# Fitting a nanobody to a helical face of Cyclin-U4-1

This site on Cyclin-U4-1 from Arabidopsis thaliana poses a mixed chemical problem. Leucines and phenylalanines lie beside charged side chains and loop backbone, so a binder must cover greasy surface without stranding polar groups away from water. All structures and binding outcomes here come from computation, not experiment.

Target sequence: MAELENPSVMSKLIAFLSSLLERVAESNDLTRRVATQSQRVSVFHGLSRPTITIQSYLERIFKYANCSPSCFVVAYVYLDRFTHRQPSLPINSFNVHRLLITSVMVAAKFLDDLYYNNAYYAKVGGISTKEMNFLELDFLFGLGFELNVTPNTFNAYFSYLQKEMTLLQPLSLVVVPSSRSLITFNDDEASHQKQQQQQLAV

Starting nanobody: QLQLVESGGGLVQAGGSLRLSCTASGSAEFMGWFRQGPGKEREFVAVIYVGSGDTYYVDSVKGRFTISRDNAKNTLYLQMNSLKSEDTAVYYCAARGRGSGSMKMYWGKGTRVTVSS

Numbering runs sequentially along each chain and follows no antibody scheme. Initially, the binder's F30, F34, F44, V47, M105 and W107 cover the target's L137, L140, F141 and F145. Binder Y49 and Y56 meet target N133, while binder E29 and R96 form salt bridges with target K109 and E136, respectively. Each step changes binder residues in the parent, the best design so far.

## Step 1: S100→D + M103→F

S100→D + M103→F brings no real change in predicted binding. In the parent, S100 grazes target D112, D113 and Y115, and M103 rests on target K109 and Y115. The variant has no reliable pose, so its contacts cannot explain the tie. The parent stays.

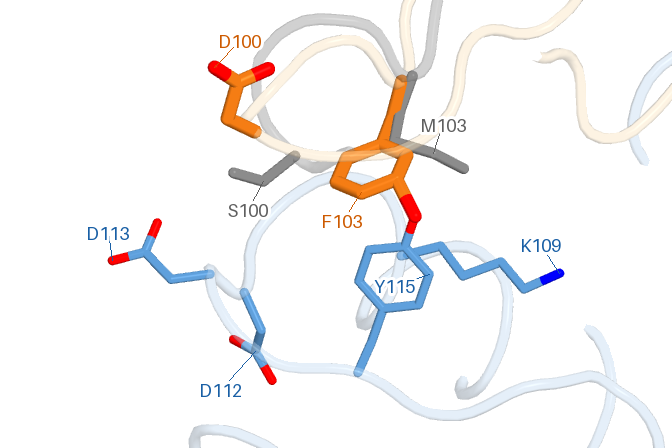
M103→F and S100→D, with old side chains gray, new ones orange, and target K109, D112, D113 and Y115 blue. Throughout, dashed lines are the polar contacts of just the one model drawn; the text follows the consensus of the predictions, so the two can differ.

## Step 2: E29→Q + Y49→K + S100→F + M103→Y

The E29→Q + Y49→K + S100→F + M103→Y variant is predicted to bind worse than the parent and is dropped. Glutamine lacks the charge that pairs with target K109, and lysine replaces a ring lying on target N133 and L137. Either loss could matter, but the new pose is uncertain.

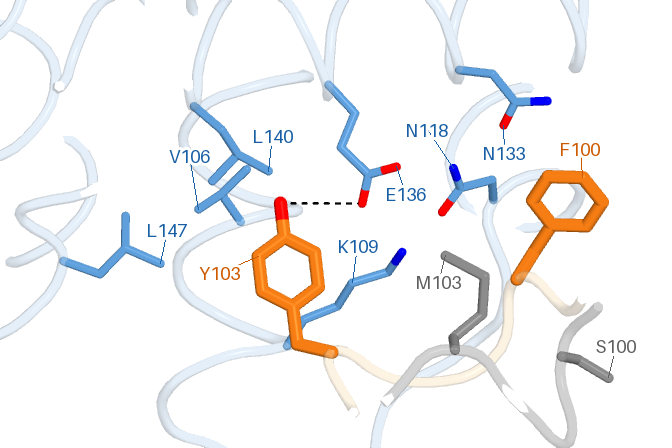
M103→Y and S100→F, with the old binder laid onto the new pose, near target residues including K109, E136 and L147.

## Step 3: Y49→V + D54→E + G99→F + M103→Q

With Y49→V + D54→E + G99→F + M103→Q, predicted affinity goes down, and the parent stays. Valine cannot reproduce the tyrosine's hydrogen bond to target E136. Binder G99, whose backbone bonds to target Y115, also gives way to a less flexible residue. Without a dependable pose, these remain possible causes.

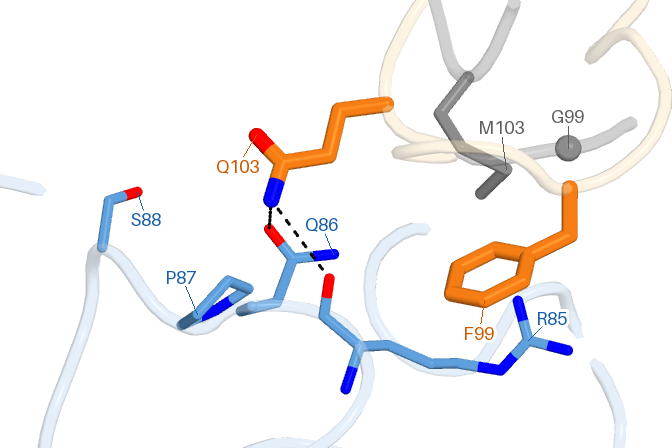
M103→Q and G99→F, with the old binder laid onto the new pose, beside target R85, Q86, P87 and S88.

## Step 4: F30→W + Y49→H + S100→N + M105→W

F30→W + Y49→H + S100→N + M105→W gives a worse predicted binder and is discarded. Binder F30 already sits on target L137 and L140, and binder M105 on target F145. Tryptophans might crowd those spots, but the variant cannot be placed reliably and no single change can be blamed.

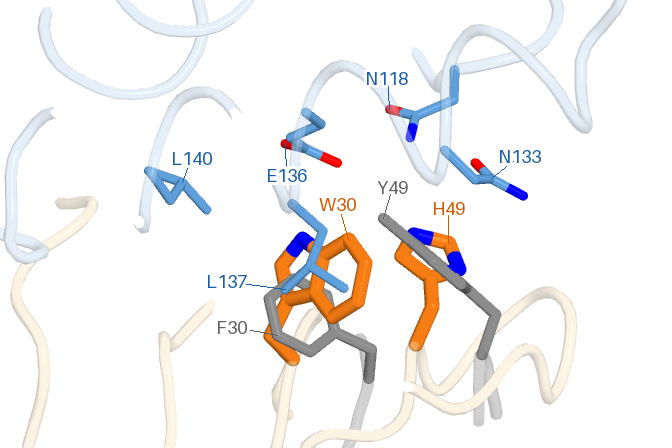
F30→W and Y49→H with target N118, N133, E136, L137 and L140.

## Step 5: F30→Y + Y49→N

The F30→Y + Y49→N variant is expected to bind worse than the parent, which stays. Both original rings touch target L137, and both replacements are more polar. Poorer coverage of that leucine is a reasonable inference, though no trustworthy pose supports it.

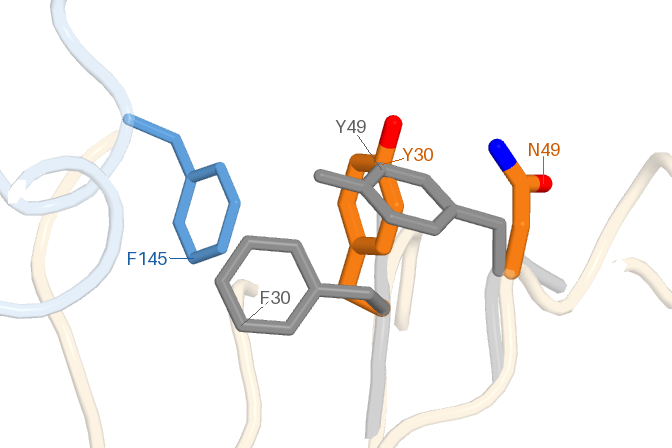
Y49→N and F30→Y, with the old binder laid onto the new pose, and target F145.

## Step 6: R96→F

With R96→F, predicted affinity rises sharply, and the variant becomes the parent. The binder trades its salt bridge with target E136 for a ring against target L140 and L147. The pose shifts, and binder R98 and S102 gain hydrogen bonds to the backbone of target D112 and F110, respectively.

This lone change earns the credit. Charged groups pay to shed water before pairing, so burying a ring against two leucines probably returns more than the salt bridge does.

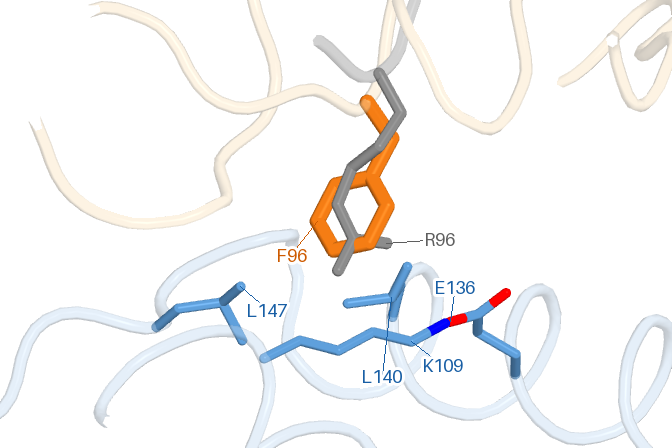
R96→F with target K109, E136, L140 and L147.

## Step 7: Y49→F + R98→K

Y49→F + R98→K leaves predicted binding about the same and is not kept. Binder F49 still touches target N133 but loses the tyrosine's hydrogen bonds and its contact with target L137. Binder K98 bonds to the target backbone at D113 instead of D112. The tyrosine hydroxyl appears dispensable in this pairing.

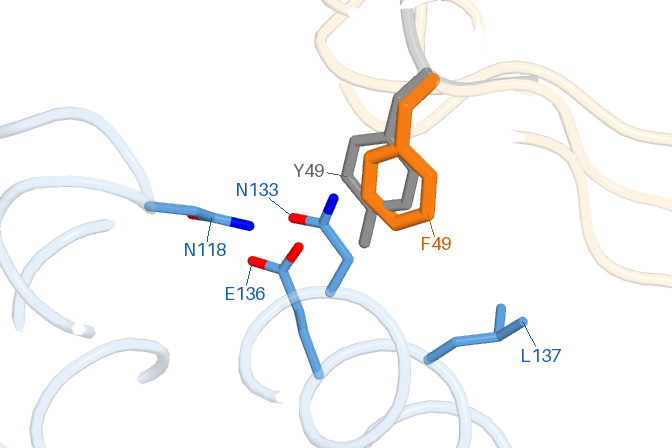
Y49→F with target N118, N133, E136 and L137.

## Step 8: S52→D + M103→L

The S52→D + M103→L variant is modelled as about equal to the parent, which stays. Aspartate turns a glancing contact with target N133 into a hydrogen bond. Leucine keeps the methionine's contact with target K109 but leaves Y115, so small gains and losses may cancel.

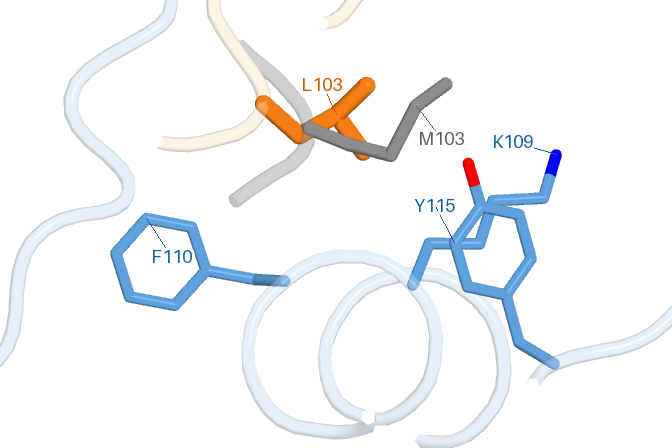
M103→L with target K109, F110 and Y115.

## Step 9: Y49→F + R98→K + S100→R + M103→L

With Y49→F + R98→K + S100→R + M103→L, predicted affinity is flat, and the parent stays. Binder K98 bonds to the backbone of target K109 and D112, and binder L103 reaches target F110 and L147. Position 100 still has no steady partner. The binder's S102 and W107 lose contacts, perhaps offsetting the gains.

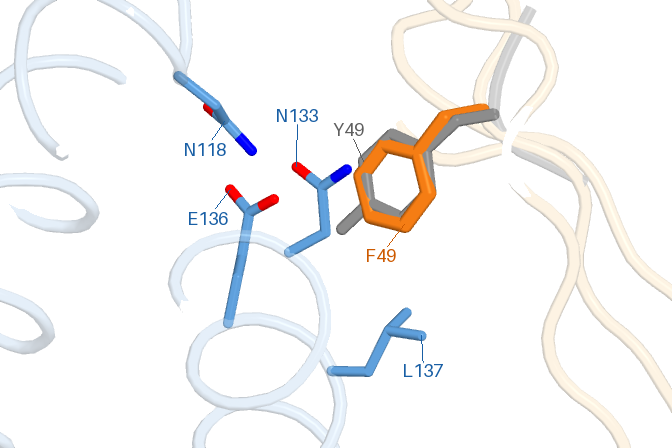
Y49→F beside target N118, N133, E136 and L137.

## Step 10: M103→F

M103→F makes a worse predicted binder and is dropped. Like methionine, the ring lies against target K109 and Y115. However, binder S102 loses its hydrogen bond to target F110, and binder W107 leaves target F145. Step 9 tolerates those same losses, so the rigid ring may simply fit less well than methionine or leucine.

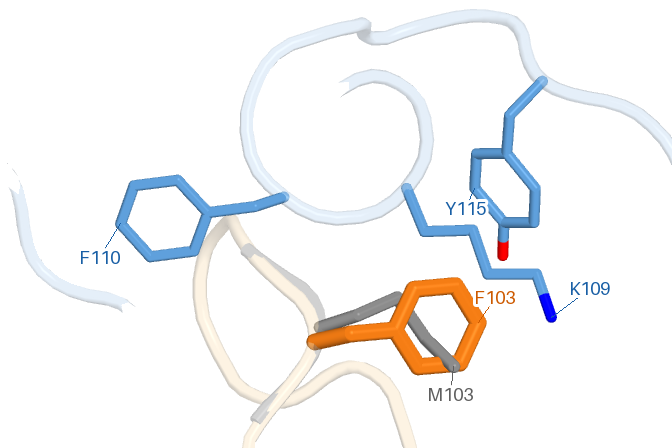
M103→F with target K109, F110 and Y115.

## Step 11: Y49→R + F96→P + R98→K + M103→F

The Y49→R + F96→P + R98→K + M103→F variant is predicted to bind far worse than the parent and is discarded. Proline removes the ring covering target L140 and L147, and arginine puts a charge where tyrosine meets target L137. Both are plausible liabilities, alongside binder F103, but the pose is unresolved.

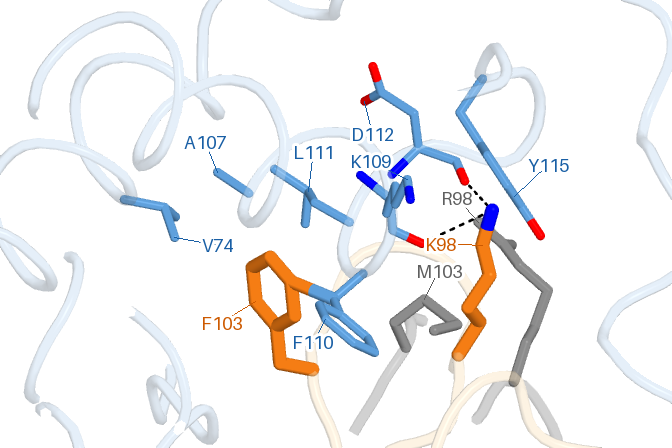
M103→F and R98→K, with the old binder laid onto the new pose, near target residues including K109, F110, D112 and Y115.

## Step 12: R98→M

With R98→M, predicted affinity falls steeply, so the parent stays. Methionine still touches target Y115, but its side chain cannot donate arginine's hydrogen bond to the backbone of target D112. Binder F96 also loses contact with target L147. Since the lysine variants in steps 7 and 9 hold level, this loop seems to prefer a positively charged donor.

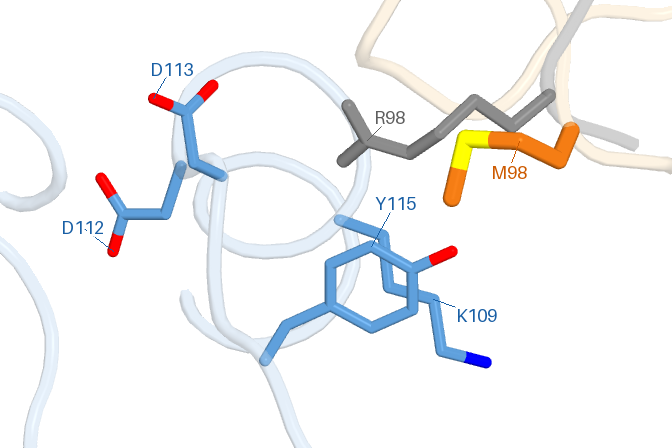
R98→M with target K109, D112, D113 and Y115.

## Step 13: S52→D + G97→A + G99→V + M103→L

S52→D + G97→A + G99→V + M103→L yields a much worse predicted binder and is dropped. Binder D52 and L103 behave as in step 8, which points to the added glycine replacements. Neither position touches the target steadily before or after. Glycine permits unusual backbone angles, so the cost may lie in the binder's loop shape.

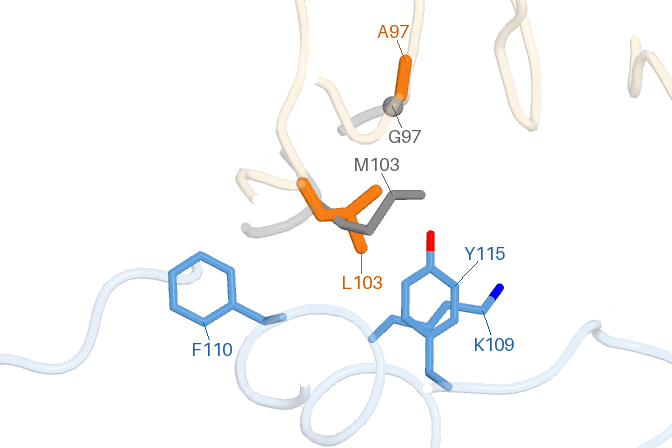
M103→L and G97→A with target K109, F110 and Y115.

## Step 14: Y49→S + S52→H + Y56→I + M103→F

The Y49→S + S52→H + Y56→I + M103→F variant is computed to bind far worse than the parent, which stays. Binder S49 has no steady contact, and binder I56 keeps target L137 but exchanges N133 and F134 for D138. The pose shifts, breaking binder E29's salt bridge. Hydrogen bonds from binder H52 to target N118 and N133 apparently cannot compensate.

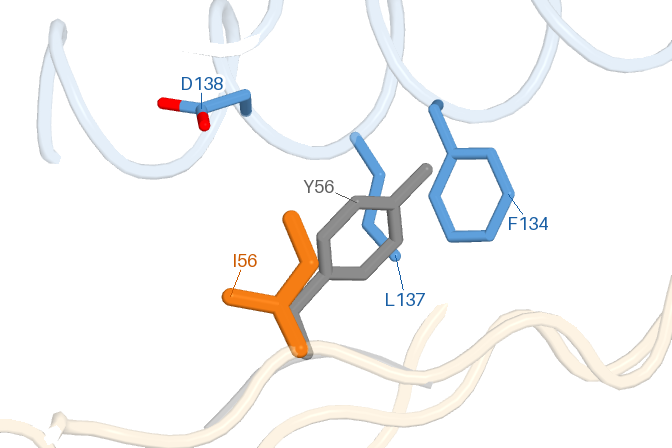
Y56→I, with the old binder laid onto the new pose, beside target F134, L137 and D138.

## Step 15: R98→K + M103→L

With R98→K + M103→L, predicted affinity holds level, and the parent stays. Lysine bonds to the backbone of target K109 and D112, while leucine meets target K109, F110 and L147. In the shifted pose, binder S27 reaches target L200 and A201, but binder F34 and W107 leave target F145, possibly an even trade.

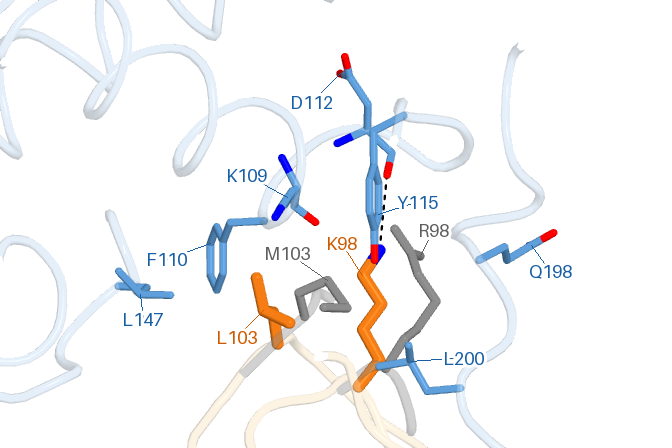
R98→K and M103→L with target residues including K109, F110, D112, L147 and L200.

## Step 16: Y49→F + K104→G

Y49→F + K104→G produces a worse predicted binder and is not kept. The ring stays on target N133 and L137 without its hydrogen bonds, and position 104 makes no steady contact either way. Binder F44 moves from target F141 to F134, and binder S102 leaves target F110. These contacts do not identify which change is responsible.

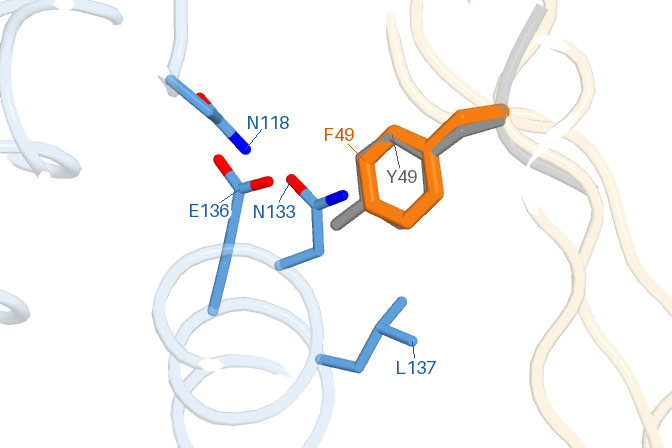
Y49→F near target N118, N133, E136 and L137.

## Step 17: Y49→F + S52→D + R98→K + M103→L

The Y49→F + S52→D + R98→K + M103→L variant is predicted to bind slightly better and becomes the parent. Binder F49 covers target N133 and L137, while binder D52 hydrogen-bonds to that asparagine. Binder K98 engages the backbone of target K109 and D112, and binder L103 touches target K109, F110 and L147. A shift in pose also brings binder F96 onto target F145. Pairs of these changes tie in steps 7, 8 and 15, so the small gain belongs to the combination.

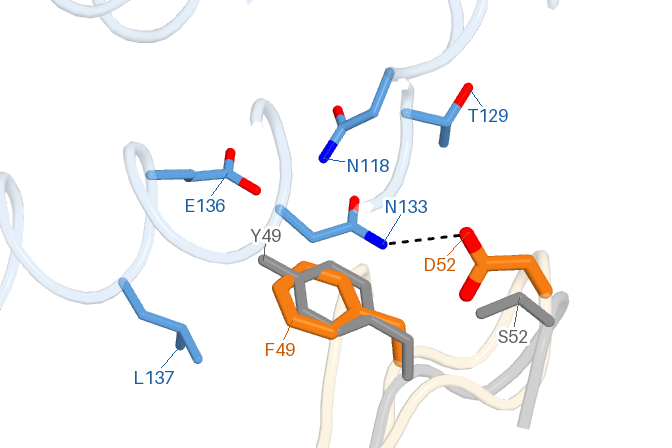
Y49→F and S52→D with target N118, T129, N133, E136 and L137.

## Step 18: S27→F + F49→D

With S27→F + F49→D, predicted affinity drops sharply, and the parent stays. Binder S27 has no steady contact, whereas F49 covers target N133 and L137. A carboxylate beside that leucine and the acidic target E136 is the likelier problem, although neither change is isolated and the pose is unreliable.

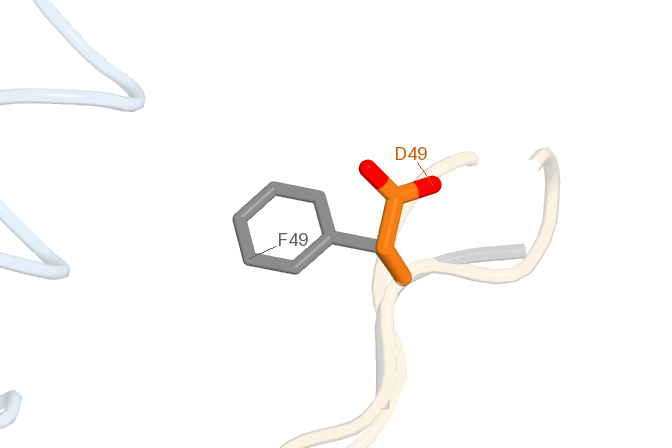
F49→D, with the old binder laid onto the new pose and no target residue close enough to draw.

## Step 19: G99→V + K104→G

G99→V + K104→G gives a slightly better predicted binder and is kept. Neither position contacts the target steadily before or after, but binder K98 gains a hydrogen bond to the backbone of target F110, suggesting an indirect adjustment of the loop. Each change also appears in a losing combination on an earlier parent, so context seems to matter.

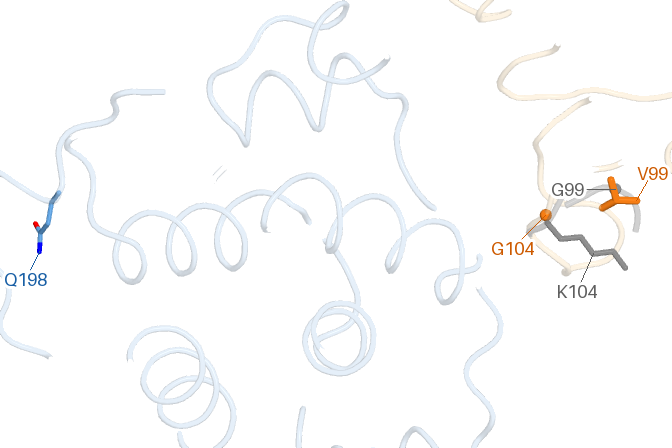
G99→V and K104→G with target Q198.

## The resulting design

The best design comes from step 19 and is predicted to bind far better than the start, with a confidently modelled interface. It carries Y49→F + S52→D + R96→F + R98→K + G99→V + M103→L + K104→G.

Final sequence: QLQLVESGGGLVQAGGSLRLSCTASGSAEFMGWFRQGPGKEREFVAVIFVGDGDTYYVDSVKGRFTISRDNAKNTLYLQMNSLKSEDTAVYYCAAFGKVSGSLGMYWGKGTRVTVSS

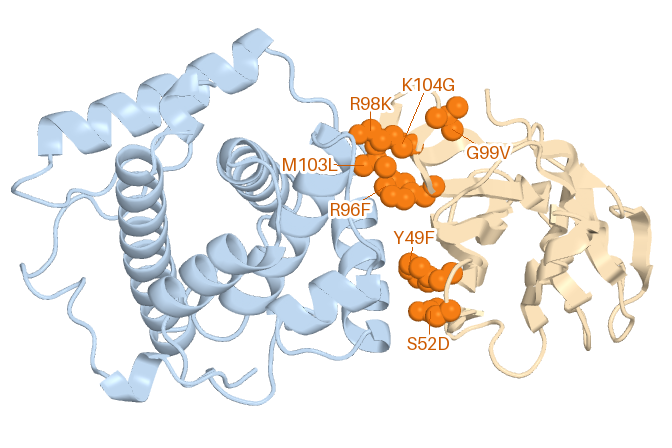
The whole final complex, with the target pale blue, the binder pale orange and side chains that differ from the start as orange spheres.

## What this target wants from a binder

The predictions favor broad hydrophobic coverage. The clearest gain is phenylalanine at binder position 96, which ends up against target L140, F145 and L147. Around it, the binder's F30, V47, F49 and Y56 cover target L137, its F34 and F44 meet target F141, and its M105 meets target F145.

At the polar edges, they favor lysine or arginine at binder position 98, donating hydrogen bonds to the target backbone around D112. The best design also pairs binder E29 with target K109, and binder D52 and D54 with target N133, though none of these is tested alone.

Binder position 49 appears to need phenylalanine or tyrosine, since every other replacement occurs in a losing combination. Position 103 accepts methionine or leucine. The single changes argue against methionine at 98 and phenylalanine at 103, and the combinations suggest, less firmly, keeping the binder's Y56 and G97.